# Designing a minibinder for an oxidoreductase molybdopterin-binding domain-containing protein

The target is an oxidoreductase molybdopterin-binding domain-containing protein from Actinomycetes.

Target sequence: MRHPATVRLHGHLDRPAELTVGQLRDLPSHRVEVTFDCRTEGEQRHGYEGPTLWDVLCAAGPRVDLAARKPRLKFLLAVTGSDGHRAVVSWAEIDPDFGGQRILLATSMDGAPLDESGPQLVVPADHCGARYVSGVTAVWLGPVPGPEPAGAEAVGAEAVGAEGVASGRVPTGPPAAEPAGAARR

Starting binder: QSLSKEEIEDYIKELEKIIKKYPNSSAGIIARVLYYALLNIERRGSSSEEDVERVREMFRRIYERIRKQ

All structures and binding effects here are computational predictions, with no experimental measurements behind them.

## Helix 1 and the contact face of helix 2

Does the binder swap K20E give the target a stronger partner than the starting design? Yes, it is predicted to. Position 20, in helix 1, has no steady target contact as either lysine or glutamate. The binder shifts on the target, but the contacts do not explain the gain. This variant becomes the working design, the best so far and the base for further swaps.

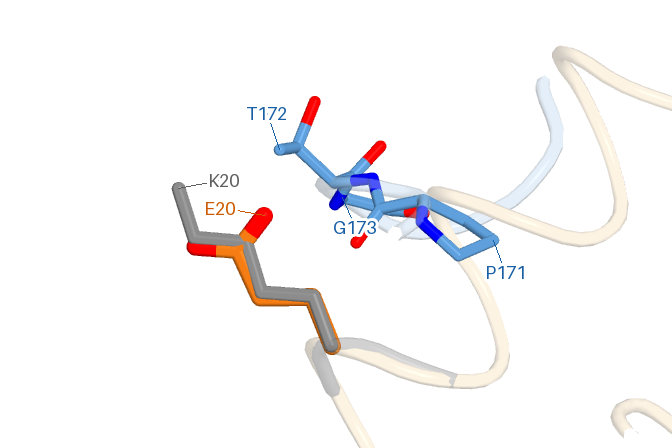
K20E near target P171, T172 and G173, with the old binder laid onto the new pose, the old side chain gray, the new one orange and target residues blue. Dashes in these pictures mark polar contacts in a single prediction; the description keeps to bonds found in a majority of the models.

Which way do N24S, I29L, I30V and N40R together move affinity? Upward, in the prediction. In helix 2, N40 only grazes the target, whereas the longer, positive R40 lies against target W54 and forms salt bridges with D95 and D97, despite the nearby positive R72. Binder L29 keeps isoleucine's contacts with target L19, Q23 and L27. Loop residue S24 loses a backbone hydrogen bond to target Q23, and V30 only brushes target D26 and L27. The salt bridges are a plausible source of the gain, though four swaps and a shifted pose prevent firm credit. All four are kept.

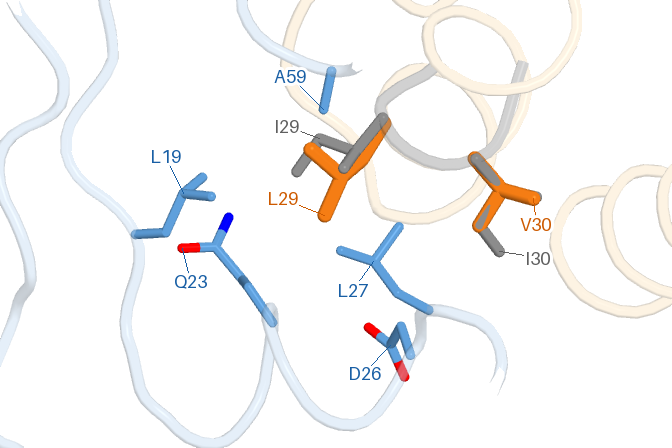
I29L and I30V beside target L19, Q23, D26, L27 and A59.

Would S26F, L29F, R40F and M58D help or hurt the interaction? They are predicted to hurt it badly. In helix 2, F26 rests against target Q23, D26 and L27 but cannot make serine's hydrogen bond to D26. Binder F29 trades target Q23 for A59, and F40 touches target W54, P96 and D97 without arginine's salt bridges. In helix 3, D58 puts a charge against the nonpolar ring of target P28, where methionine lay. The pose moves, and lost polar bonds and a misplaced charge may all contribute. The working design stands.

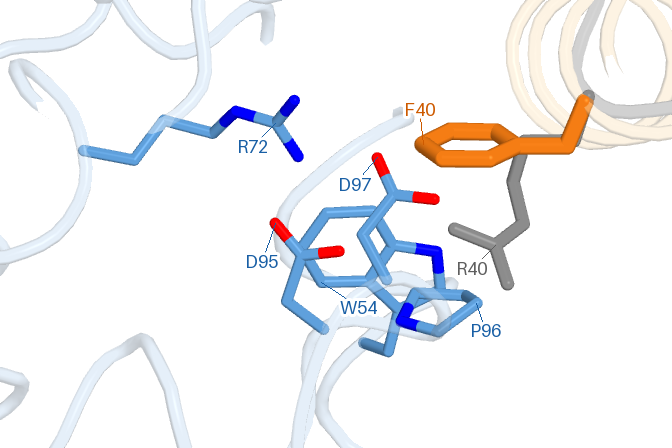
R40F among target W54, R72, D95, P96 and D97, with the old binder laid onto the new pose.

Do S24K, S26N, R32I and R40K leave binding unchanged? No, predicted binding falls sharply. Binder K40 retains the salt bridges to target D95 and D97, and N26 still hydrogen-bonds to target D26. However, I32 in helix 2 cannot make arginine's hydrogen bond to the backbone of target A59, and K24 loses serine's faint touch on target Q23. The unchanged binder L29 also comes away from target L19, Q23 and L27. Those losses could account for the drop, but no swap is tested alone, and none is kept.

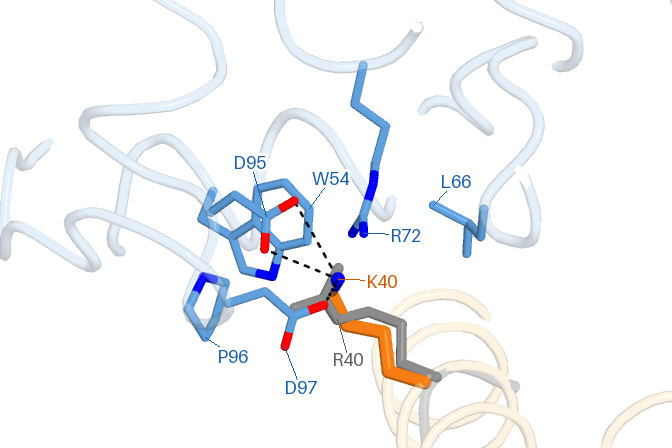
R40K among target W54, L66, R72, D95, P96 and D97, with the old binder laid onto the new pose.

## Helix 3 and target D26, P28 and D55

Does R54D make a stronger partner than the working design? No, the model gives a weaker one. Binder R54, in helix 3, forms a salt bridge with target D55, while aspartate makes no steady contact. The swap removes an attraction and brings a negative charge toward an acidic residue, either of which could explain the loss. Arginine stays.

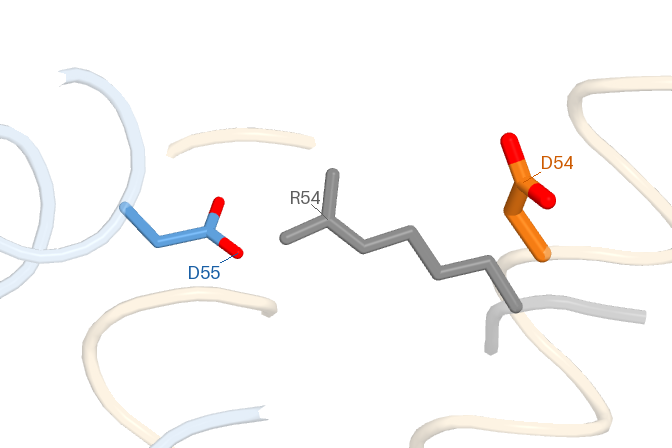
R54D opposite target D55.

In which direction does R65L shift affinity? Affinity is expected to rise. Binder R65, in helix 3, gives up its salt bridge with target D26, and leucine packs against that residue instead. Meanwhile, binder R61 forms a salt bridge with D26 and leaves target P28, V30 settles against target L27, and R40 reaches target P96. The likely lesson is that a salt bridge can be spared when a neighbor takes it over and packing improves. L65 joins the working design.

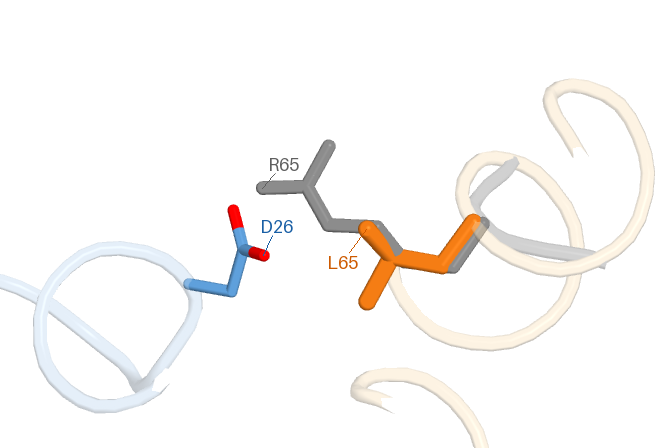
R65L beside target D26, with the old binder laid onto the new pose.

Would M58A help or hurt? It hurts, according to the prediction. Binder M58 extends from helix 3 to cover target P28, which alanine is too short to reach. The salt bridge between binder R54 and target D55 also disappears. A long nonpolar side chain seems to suit the proline ring, a reading that also fits the poor variant containing M58D. Methionine remains.

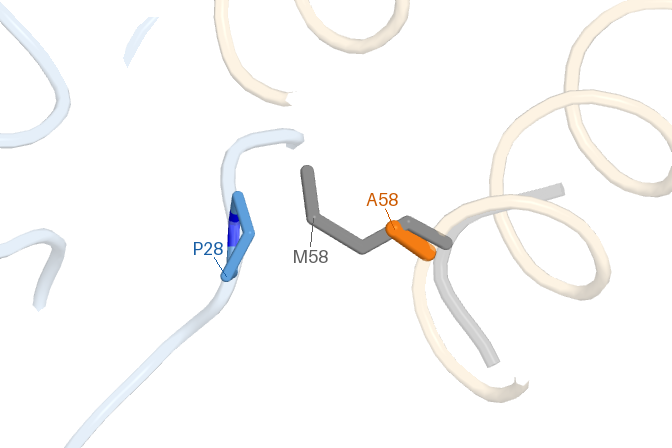
M58A opposite target P28.

## Helix 2 near target C58

Does Y36V leave binding unchanged? Yes, computed binding is about the same. Binder Y36 spreads across target W54, C58, P62 and L66, while the smaller valine touches only C58. The pose adjusts, and binder R43 loses its packing on target L66 but gains a hydrogen bond to the backbone of A67. The ring's broad contact appears dispensable, although without a gain the working design keeps tyrosine.

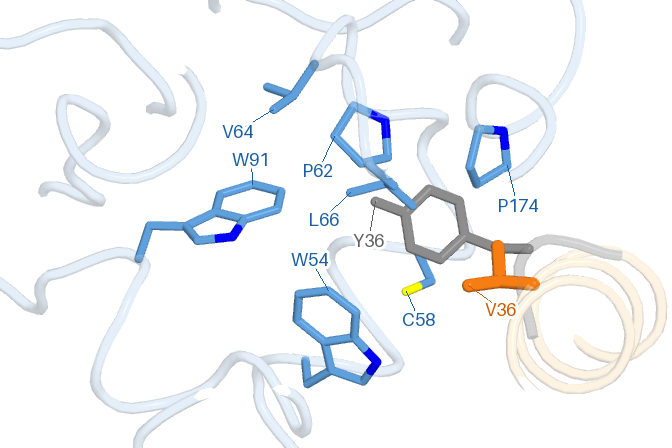
Y36V near target W54, C58, P62, V64, L66, W91 and P174.

Does Y36V combined with A37R and E42K give the target a stronger partner? Yes, the prediction is a stronger one. Binder V36 again keeps only target C58, and helix 2 positions 37 and 42 have no steady target contact before or after. As the pose shifts, binder R43 stops packing against target L66 and A67, and R54 loses its bridge to target D55. These contacts offer no explanation for the gain. Since Y36V alone is neutral, the added positive charge may matter, by itself or together with valine. All three swaps are carried forward.

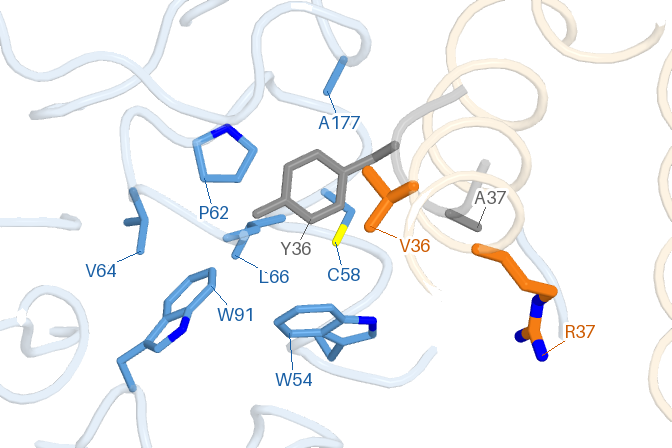
Y36V and A37R near target W54, C58, P62, V64, L66, W91 and A177.

## Helices 1 and 2 around target R15 and L19

Where do E20L, L29W, V30K and R32E take affinity? Steeply downward, in the model. Binder W29 adds target A17 and Q23 to leucine's contacts with L19 and A59. Binder E32 turns a like-charge encounter with target R15 into a salt bridge, but loses the hydrogen bond to the A59 backbone. Binder K30 exchanges packing on target L27 for a hydrogen bond to the D26 backbone, and position 20 still has no steady contact.

The new contacts look attractive, yet the pose moves and they apparently fail to offset what is lost. Both variants that replace R32 fare poorly, which hints that its backbone bond matters, though each includes other swaps. The working design is unchanged.

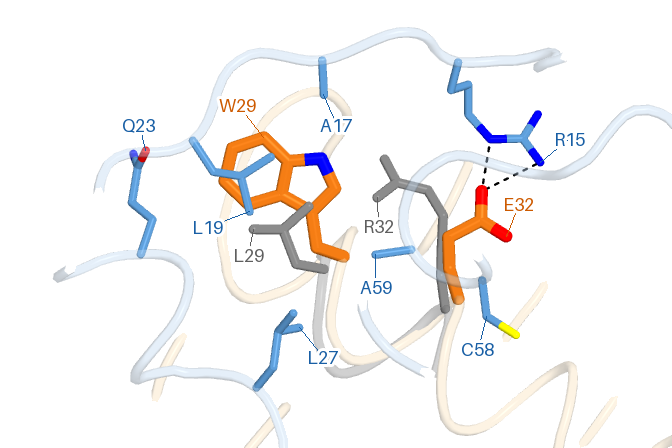
R32E and L29W among target R15, A17, L19, Q23, L27, C58 and A59.

Would E16A, E20Y and L29R help or hurt? Neither, really, as far as the prediction goes. In helix 1, position 16 stays clear of the target and Y20 picks up target P174, while binder P23 now touches target R15. Binder R29 packs against target L19 and A59 as leucine does, probably through the nonpolar stem of its side chain. These swaps are set aside.

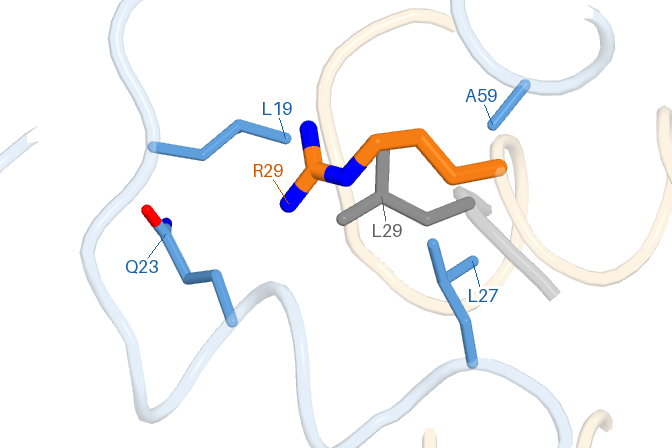
L29R beside target L19, Q23, L27 and A59.

## Along helices 2 and 3

Does L39I leave binding as it is? Yes, modelled binding is essentially unchanged. Neither side chain at this helix 2 position makes steady contact with the target, and the two are alike in size and nonpolar character. Binder V36 gains a contact with target W54 to no evident benefit, so leucine stays.

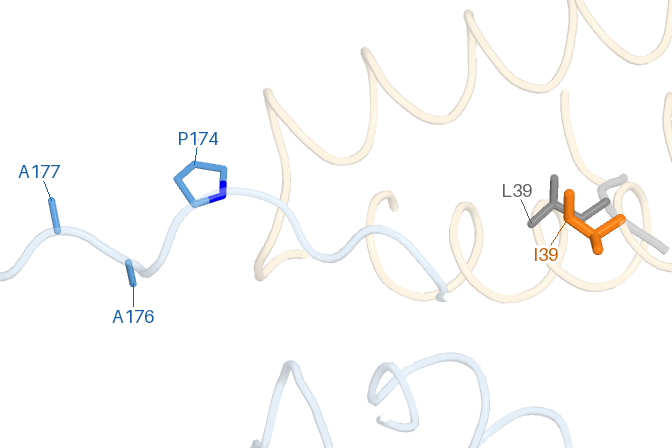
L39I near target P174, A176 and A177.

Do E16F, V36F, R43E and L65N produce a stronger partner? No, they are predicted to produce a much weaker one. Binder F36 regains the target contacts that tyrosine had, and F16 has no steady contact. Binder R43, in helix 2, forms a salt bridge with target D97 and a hydrogen bond to the L66 backbone, whereas glutamate merely rests against L66. Binder N65 loses leucine's packing on target D26, and R61's bridge to D26 goes too. With the pose shifted, weakened holds at both D97 and D26 are a plausible cause. None of these swaps is kept.

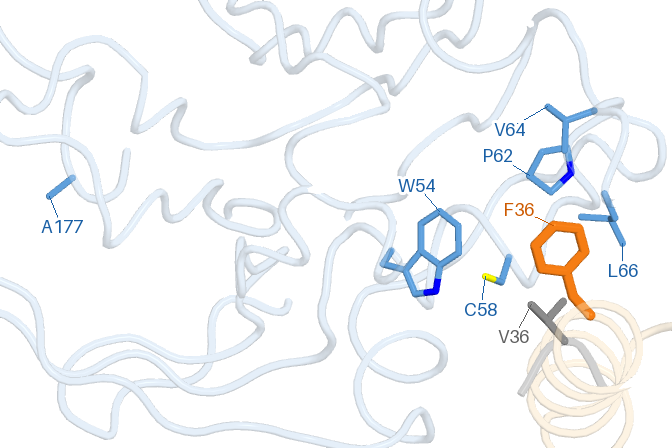
V36F near target W54, C58, P62, V64, L66 and A177.

Which way does R61K push affinity? Neither way, as predicted affinity is about level. Lysine at this helix 3 position preserves the salt bridge with target D26 and also packs against it. Either long, positive side chain seems adequate, and the working design retains arginine.

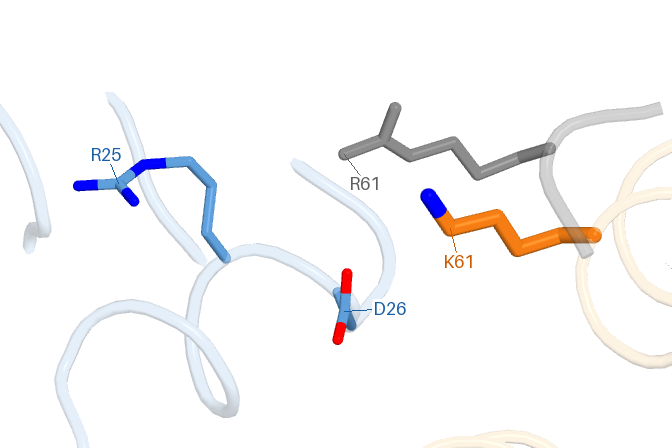
R61K beside target R25 and D26.

## Helix 1 and the far end of helix 2

Would K21T help or hurt the interaction? It is expected to do neither. Position 21, in helix 1, makes no steady target contact with either side chain. Elsewhere, binder P23 meets target R15, V36 meets target W54, and R32 hydrogen-bonds to the backbone of target T172. These additions bring no clear gain, so lysine remains.

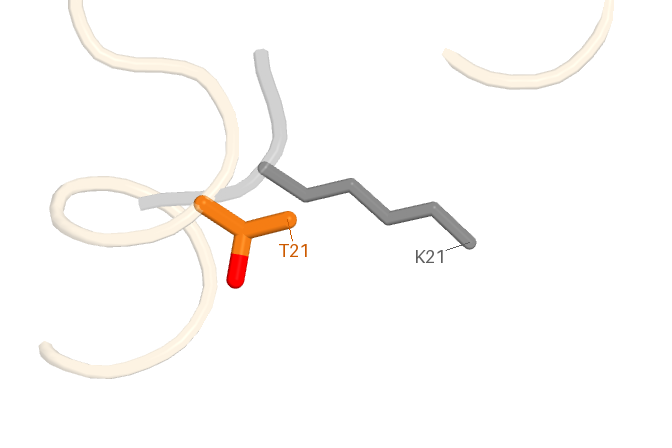
K21T, with no target residue close enough to be drawn.

Do E20D, V30A, R40H and R43H leave binding unchanged? No, computed binding drops greatly. Both binder arginines lose their salt bridges to target D97. Binder H40 hydrogen-bonds to target D95 and D97 and touches W54 and P96, while H43 packs against target L66 and A67 without arginine's backbone bond. Binder A30 scarcely reaches target L27, D20 has no steady contact, and the pose shifts. Histidine is shorter than arginine and mostly uncharged, so it may be a poor substitute at this acidic site, though the swaps cannot be separated. The working design stands.

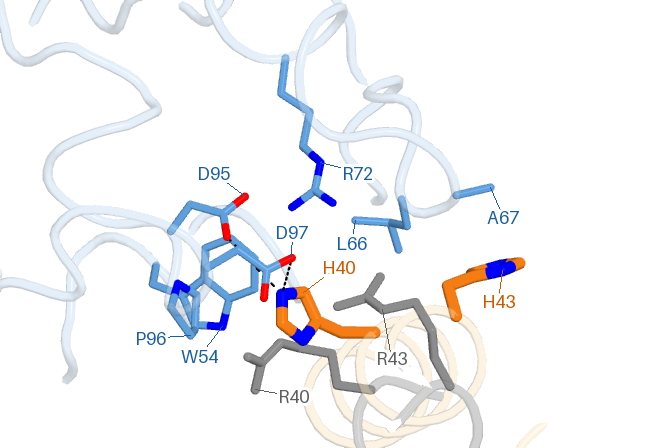
R40H and R43H among target W54, L66, A67, R72, D95, P96 and D97.

## What the target wants

The best design overall is the variant that adds Y36V, A37R and E42K to K20E, N24S, I29L, I30V, N40R and R65L. It is predicted to bind far better than the starting design, and its interface is modelled with confidence.

Final binder: QSLSKEEIEDYIKELEKIIEKYPSSSAGLVARVLYVRLLRIKRRGSSSEEDVERVREMFRRIYELIRKQ

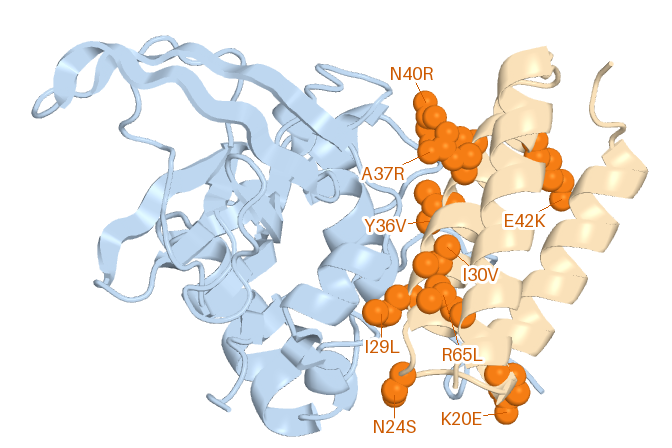
The whole final complex, with the target pale blue, the binder pale orange and side chains that differ from the start as orange spheres.

The predictions favor long, positive side chains facing the target's acidic sites: binder R40 and R43 at target D97, and arginine or lysine at binder position 61 for target D26. Binder S26 and L65 also engage D26, through a hydrogen bond and packing respectively. Binder R32 hydrogen-bonds to the backbone of target A59, and S24 to target R15.

Between these polar contacts, the predictions favor nonpolar packing. Binder M58 covers target P28, the untested V33 meets target P28, D55 and A59, and V30 rests on target L27. There is more freedom at binder position 29, where leucine or arginine packs against target L19 and A59, and at position 36, where valine is enough for target C58. Binder E20 and the R37 and K42 pair accompany predicted gains without steady contacts of their own.

The clearest swaps to avoid are aspartate at binder position 54 and alanine at 58, each predicted to weaken binding on its own. Replacing R32 or R43, or removing the positive charge at 40, also looks risky, although that evidence comes only from combined swaps. Extra contacts from large aromatic side chains do not reliably improve predicted binding.